# Antibody replacements against a DUF1064 domain-containing protein

An arginine on a strand of the DUF1064 domain-containing protein marks the site, where acidic, aromatic and aliphatic side chains of an antibody Fv meet it. All structures and outcomes here are predictions, with no affinity measurements behind them.

Target: MRANTLLALGRLKPGQMNKTETAYRDHLRALKAAGEVLDFRFEAITLKLAQDLRYTPDFFVLKPDGSIEFHEVKGSRAIFRDDAKAKCKMCAQLNQWATLIVVYPRRKKDGGGWEYETFEPSNLW

Starting antibody: VH: EVQLVESGGGLIQPGGSLRLSCAASGLTIEDYYMHWVRQAPGKGLEWVSVLDDDGDTRYADSVKGRFTISRNNSKNTLYLQMNSLRAEDTAIYYCARDVSLTLDSWGQGTLVTVSS VL: DIQMTQSPSSVSASVGDRVTITCRASQGIGFLLAWYQQKPGKAPQLLIYAANTLHSGVPPRFSGSGSGTDFTLTITSLQPEDFASYYCQQSLSLYPWTFGGGTKVEIK

Folding the sequences together gives this model.
Amino acid sequence: MRANTLLALGRLKPGQMNKTETAYRDHLRALKAAGEVLDFRFEAITLKLAQDLRYTPDFFVLKPDGSIEFHEVKGSRAIFRDDAKAKCKMCAQLNQWATLIVVYPRRKKDGGGWEYETFEPSNLW
Amino acid sequence: EVQLVESGGGLIQPGGSLRLSCAASGLTIEDYYMHWVRQAPGKGLEWVSVLDDDGDTRYADSVKGRFTISRNNSKNTLYLQMNSLRAEDTAIYYCARDVSLTLDSWGQGTLVTVSS
Amino acid sequence: DIQMTQSPSSVSASVGDRVTITCRASQGIGFLLAWYQQKPGKAPQLLIYAANTLHSGVPPRFSGSGSGTDFTLTITSLQPEDFASYYCQQSLSLYPWTFGGGTKVEIK
């Protein structure tokens, strides 16, 4: 992570949640009530990935150990296309002070709940 | 235009109680995290409490169990109920709106003096 | 709790001077740092958020930098209206939000 290439852009007014994001927000509320998540915020921070390329993770999540996660909610794996994956990979690489996690709703026939995919930074040469 | 106006400060004896109010205009307080921050005379800023948009609360250890943050959504007003007041609670109390993990709007403050 | 150590506690400076204020967190806070300006007798006002982003209406002579534990506020050409106290603040909501002790910038 290079300081001169990384900027954080705060958001003063978050957008509206879609249905999947609302369902995940309700899940995070339950985790917070259970002490498994300490706090969370919808669209708290917009991150600059490159000149004219910005990314706003759906949720900022504070874990009990003080670590920070960004949770990106997708309606399904089929919707999560290569261009969105590229942004998530760039975000994970540029923002290693936090962990980027993509979440998908699991179908009821598959047991319900949520699936998680962690985007790890890679070694750069 | 966002405005936050605190009131309810004054002189009180140790052990007494006060309720501070923060009337908001230009924003709907239930949509935001709202905070109380205080400043003792000649001293720095000290965070006191937060009320999140879900109604959950957090408190500084120094006030936990004595202070209660709340809101009345129909009056668009934030409150700080202060019980069992001590001399070290003497301060100007500010309410502030939290957007993107920062306090972007502050009221003018209301002075609470706890003295025998 | 995350302690914020701010230095210097005061600085005397002249109009046109460059002033640098530092803030150190007792543990990593990423970029979750804000700077506030407080003029005498007034409420604090947001100056910089997310470590380096100027709040709307803040003149470009102000800049913020740093991440992790070490942060800096710089005023590149001090103006008469900049004589004030400055506070850094970390914003991890589960740890009490904490402020630095303040830096008073005074006219020389």

That arginine is R41. Numbering is sequential along each chain, not by an antibody scheme. Antibody residues are marked heavy-chain or light-chain, and unmarked residues belong to the target. Each mutant is made from and compared with the baseline, the best design so far.

1. What follows from heavy-chain L101→Q, where the leucine rests against R41, I45 and F60? The mutant is predicted to be severely damaging. No reliable pose emerges, probably because a polar amide suits this largely nonpolar patch poorly.

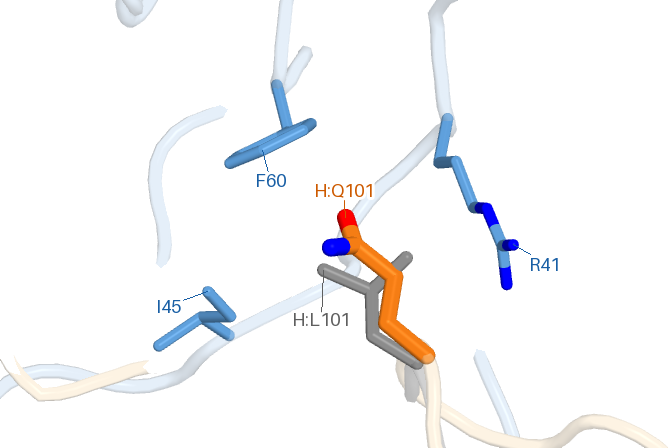
Heavy-chain L101→Q laid onto the earlier pose, with the old side chain gray, the new orange, and target R41, I45 and F60 blue. The close-ups each come from a single predicted structure, whose polar contacts are dashed; the description keeps to bonds found in a majority of the models.

2. How does heavy-chain R58→K fare, given that the arginine hydrogen-bonds to the L38 backbone? It is predicted to be tolerated, ranking about level, and the baseline stays. Lysine makes no lasting contact, so that bond appears dispensable.

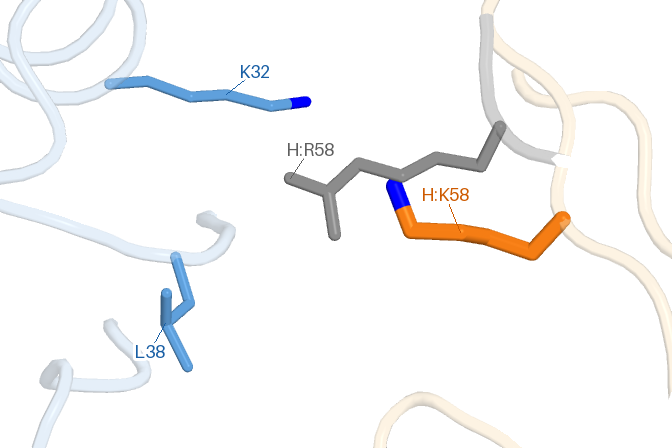
Heavy-chain R58→K beside target K32 and L38.

3. Light-chain L92 lies against I68; what does light-chain L92→R do? It is favored by the calculation and becomes the baseline. Arginine keeps the I68 contact and hydrogen-bonds to the G66 backbone. Its long stem likely stands in for leucine while its tip reaches a carbonyl.

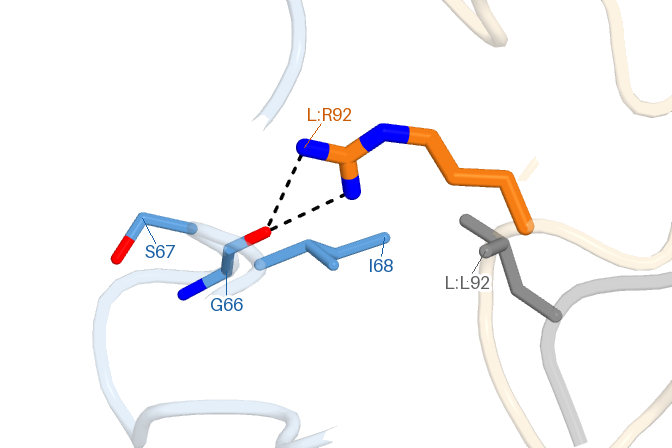
Light-chain L92→R near target G66, S67 and I68, with the old binder laid onto the new pose.

4. What about heavy-chain S100→Y + light-chain T53→N, where serine grazes A8, L9, R41, A44 and I45, and threonine grazes T5? The pair is inferior by the score. Tyrosine hydrogen-bonds to the L6 and A8 backbones and lies along L6–A8 and A44, while asparagine bonds to R54. However, the antibody shifts and loses contacts with K13, L12 and L9, which may outweigh those gains.

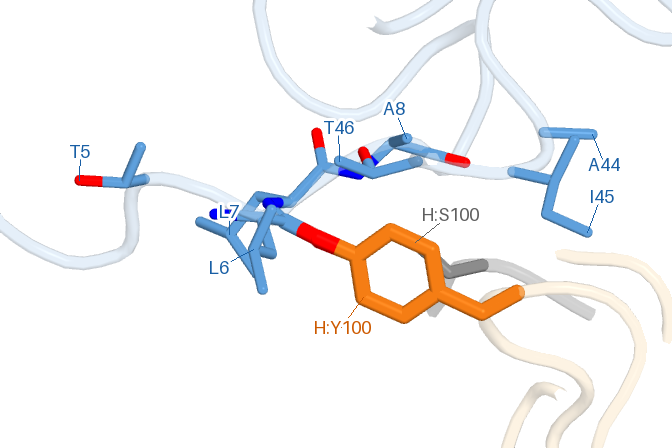
Heavy-chain S100→Y among target L6, L7, A8 and A44.

5. How does heavy-chain Y32→S + heavy-chain D98→R rank, when tyrosine touches L12 and K13 and bonds to the L12 backbone, and aspartate salt-bridges R41? It is strongly disfavored by the calculation and cannot be placed reliably. A positive charge facing R41 is a plausible cause, though losing the ring may also matter.

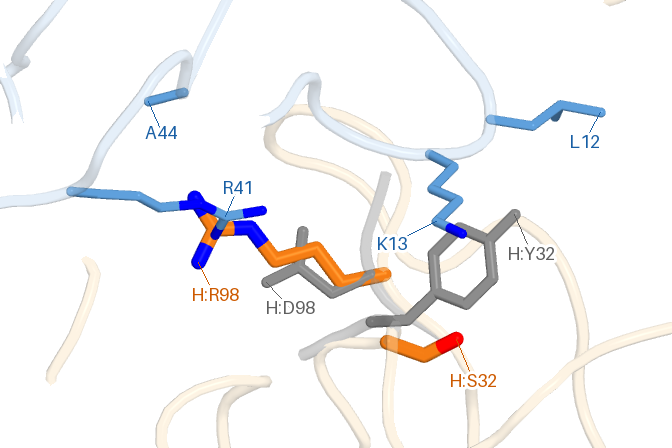
Heavy-chain Y32→S + heavy-chain D98→R laid onto the earlier pose near target L12, K13 and R41.

6. What comes of heavy-chain Y33→W + heavy-chain L101→F, where both old residues touch R41 and leucine also meets I45 and F60? The score is about unchanged, and the baseline stands. Both rings retain those contacts, and phenylalanine adds A44. Heavy-chain D98 gains a backbone hydrogen bond with R41, and light-chain F31 reaches L7. Extra contacts need not improve a design.

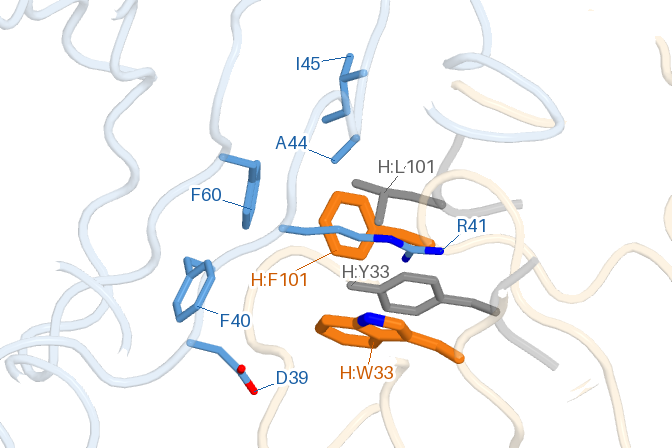
Heavy-chain Y33→W + heavy-chain L101→F around target R41, A44, I45 and F60.

7. Heavy-chain R97 brushes L12, heavy-chain L101 covers R41, I45 and F60, and light-chain N52 hydrogen-bonds to T5. What does heavy-chain R97→A + heavy-chain L101→Y + light-chain N52→F bring? It is predicted to be damaging. Tyrosine bonds to D39 and R41 but leaves I45, and the other new residues make no lasting contact. The pose moves, shedding contacts with K13, W97 and L9; no single replacement can be blamed.

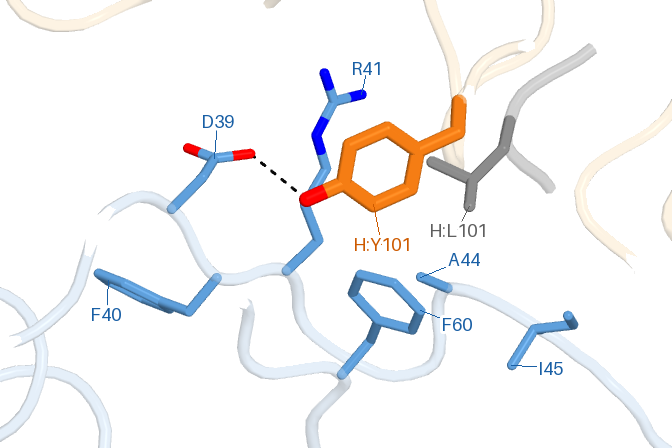
Heavy-chain L101→Y beside target D39, R41, I45 and F60.

8. Where does heavy-chain L101→M + light-chain R92→L land, replacing that same leucine and the arginine that meets G66 and I68? It is probably inferior by the score. Methionine keeps the patch and adds A44, while the restored leucine holds only I68. The pose shifts, and light-chain Y49 leaves L9. Given mutant 3, losing the G66 bond is a reasonable suspect.

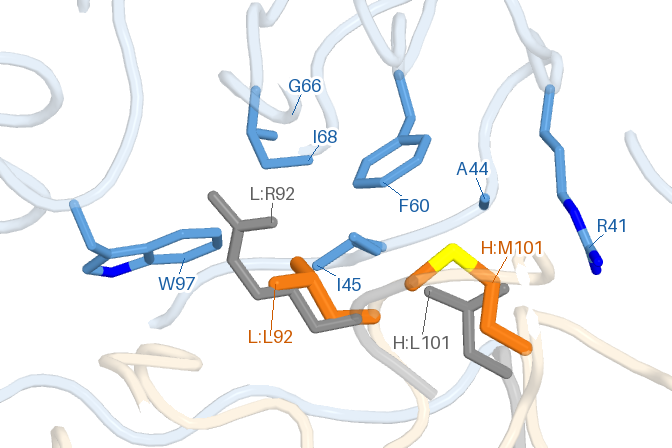
Heavy-chain L101→M + light-chain R92→L with target A44, F60, G66 and I68.

9. What happens with heavy-chain Y33→R + heavy-chain R58→D + light-chain A50→V? In this baseline, tyrosine rests on R41, arginine salt-bridges D39 while lying near K32, and alanine skims T5. The calculation disfavors the mutant heavily and finds no dependable pose. Like charges facing R41 and D39 could explain this, although the replacements are not separated.

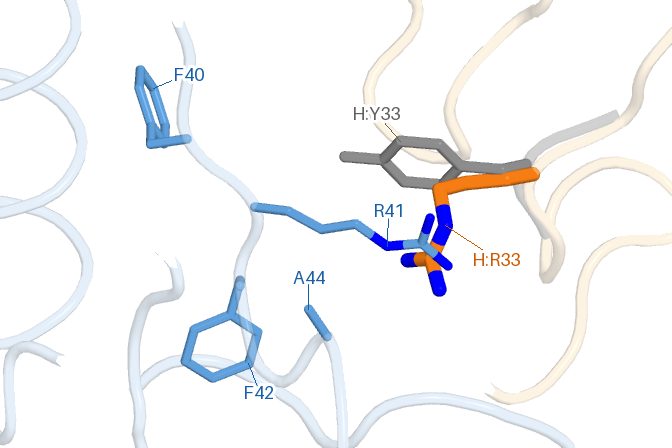
Heavy-chain Y33→R laid onto the earlier pose near target F40 and R41.

10. How does heavy-chain Y33→W behave alone, replacing the ring against R41? It is far inferior by the score, with no trustworthy pose. Since mutant 6 tolerates it alongside heavy-chain F101, the larger ring seems to depend on its neighbors.

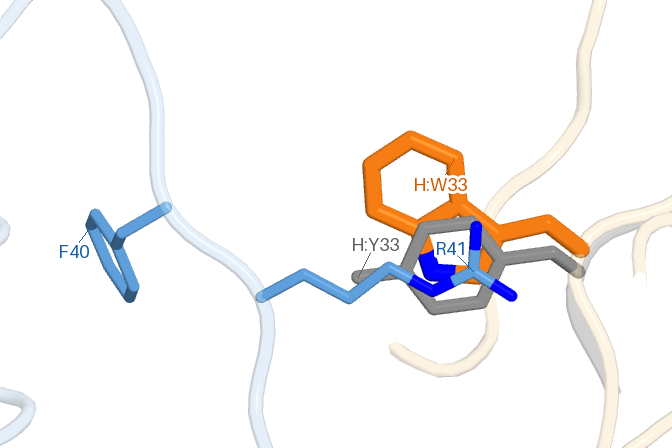
Heavy-chain Y33→W beside target F40 and R41.

11. What results from heavy-chain L101→F + light-chain G30→A + light-chain T53→N, where leucine covers R41, I45 and F60, glycine grazes W97 and threonine grazes T5? The combination is predicted to be advantageous, and all three replacements enter the baseline. Phenylalanine adds A44, alanine settles against W97, and asparagine hydrogen-bonds to the L7 backbone. Light-chain F31 gains L7 as light-chain L32 loses W97. Fuller packing and the new bond may both help, but the credit cannot be divided.

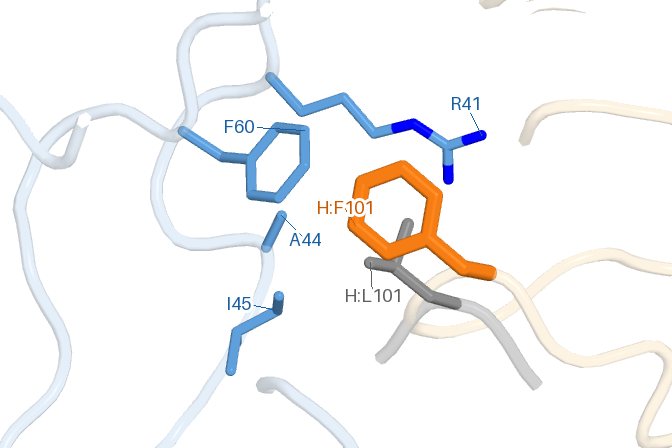
Heavy-chain L101→F against target R41, A44, I45 and F60.

12. Heavy-chain Y33 now hydrogen-bonds to D39 and the F40 backbone while resting on R41, and light-chain Y49, in the framework, covers A8 and L9. How does heavy-chain Y33→V + light-chain Y49→I compare? It is predicted to be highly damaging. Valine keeps only R41, isoleucine scarcely reaches A8, and contacts with K32 and L7 disappear elsewhere. The smaller side chains probably lack the reach of the rings.

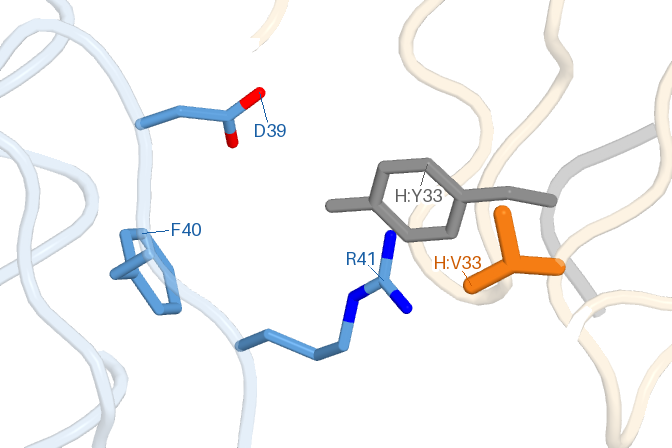
Heavy-chain Y33→V near target D39, F40 and R41.

13. What is the effect of light-chain N53→F, at the asparagine bonded to the L7 backbone? This replacement is disfavored by the calculation. Phenylalanine lies against T5 and L6, but that packing apparently fails to repay the lost hydrogen bond.

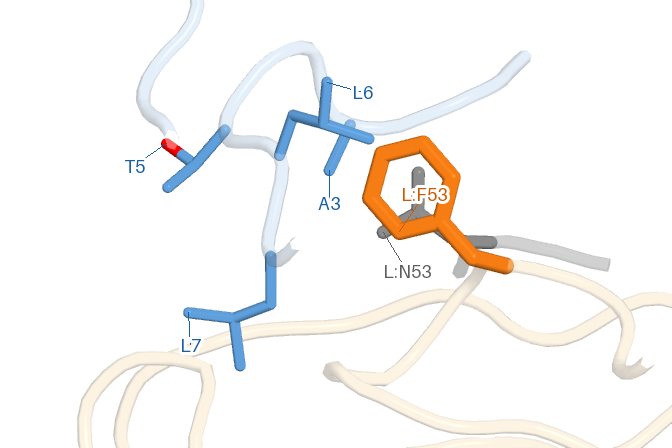
Light-chain N53→F beside target T5, L6 and L7.

14. How does heavy-chain Y33→G + light-chain F31→L turn out, when tyrosine engages D39, F40 and R41, and phenylalanine spans L7 and W97? By the score, it is inferior. Glycine has no lasting contact, and leucine keeps only W97. The shifted antibody gains a salt bridge to K32 but loses further packing on L7 and A8. Removing either ring could be responsible.

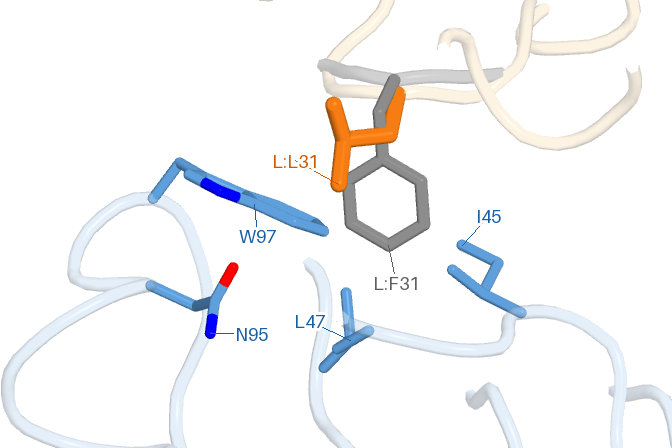
Light-chain F31→L near target L47, N95 and W97, with the old binder laid onto the new pose.

15. What does heavy-chain D54→R + heavy-chain D98→E do, where the aspartates salt-bridge R29 and R41, respectively? The predicted damage is large, and no convincing pose remains. The new arginine may repel R29, and glutamate may be too long despite keeping the charge.

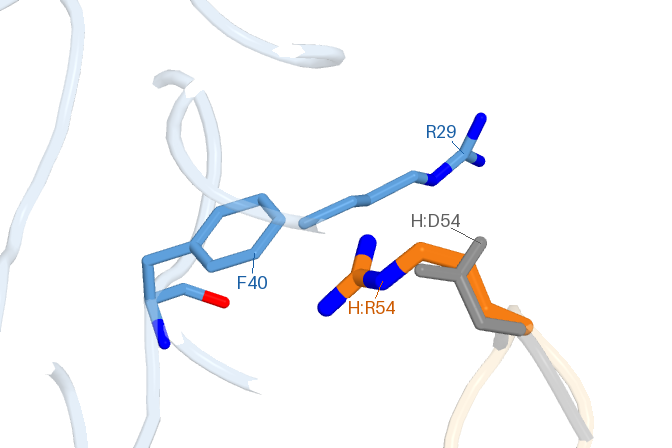
Heavy-chain D54→R laid onto the earlier pose near target R29 and F40.

16. What of heavy-chain R58→K + heavy-chain D98→G + light-chain Y95→F, where arginine brushes L38, aspartate salt-bridges R41 and tyrosine brushes R41? The mutant is sharply disfavored by the calculation, and its placement is uncertain. Because the lysine is tolerated in mutant 2, suspicion falls on the missing salt bridge, though the lost hydroxyl may contribute.

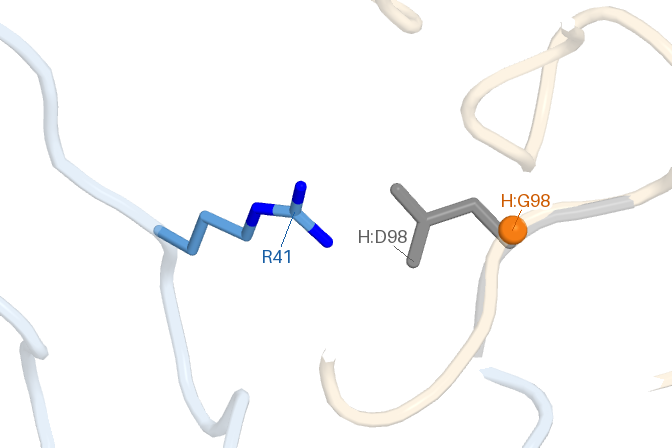
Heavy-chain D98→G laid onto the earlier pose beside target R41.

17. How does heavy-chain Y33→W + light-chain S93→G fare, with tyrosine engaging D39, F40 and R41 and serine lacking a lasting contact? It is superior by the score and becomes the baseline. Tryptophan lies against D39 and R41 without tyrosine's hydrogen bonds, and glycine just reaches L62. Light-chain Y95 bonds to D39 as light-chain L94 leaves it, light-chain F31 adds T5, and light-chain L32 regains W97. Heavy-chain F101 and a more flexible light-chain loop may accommodate the larger ring, but the contacts do not settle why mutant 10 differs so much.

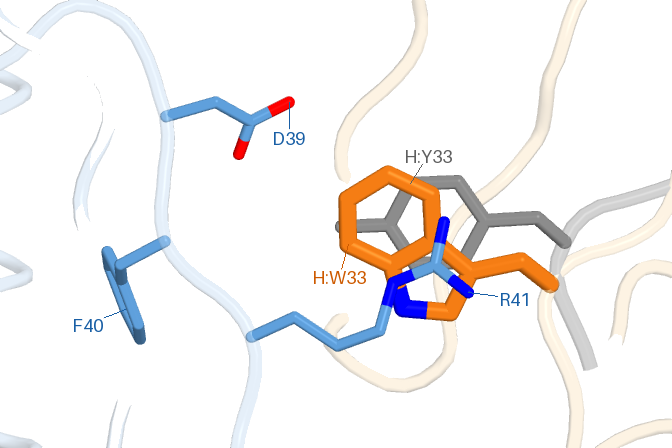
Heavy-chain Y33→W against target D39, F40 and R41.

The best design overall is mutant 17, far superior to the start by the score and modelled with a confident interface. It carries heavy-chain Y33→W + L101→F and light-chain G30→A + T53→N + L92→R + S93→G.

Final antibody: VH: EVQLVESGGGLIQPGGSLRLSCAASGLTIEDYWMHWVRQAPGKGLEWVSVLDDDGDTRYADSVKGRFTISRNNSKNTLYLQMNSLRAEDTAIYYCARDVSFTLDSWGQGTLVTVSS VL: DIQMTQSPSSVSASVGDRVTITCRASQGIAFLLAWYQQKPGKAPQLLIYAANNLHSGVPPRFSGSGSGTDFTLTITSLQPEDFASYYCQQSRGLYPWTFGGGTKVEIK

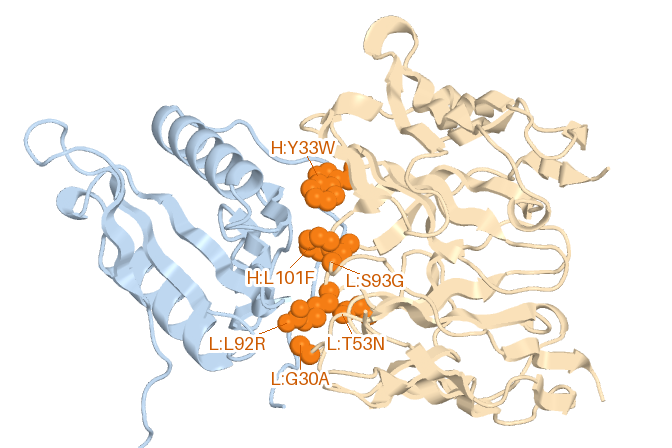
The final complex, with the target pale blue, the antibody pale orange, and side chains that differ from the start as orange spheres.

The predictions favor a binder that surrounds R41. That means aspartate at heavy-chain 98 for the salt bridge, an aromatic ring at heavy-chain 33, and a nonpolar leucine or phenylalanine at heavy-chain 101 over I45 and F60. Tryptophan at heavy-chain 33 fares acceptably only in designs that also contain heavy-chain F101.

Around this center, the favored design sets heavy-chain D31 against K13, heavy-chain D54 against R29, and heavy-chain D52 and D56 against K32. Rings at light-chain 31 and 49 cover W97 and the loop around L7–L9. Arginine at light-chain 92 combines packing with a backbone hydrogen bond, and asparagine is preferred to phenylalanine at light-chain 53.

The calculations argue against glutamine in the nonpolar patch. On evidence from combined replacements, they also discourage positive charges facing R41 or R29, shrinking the interface rings, and adding bulk that wins local contacts while displacing the rest of the antibody.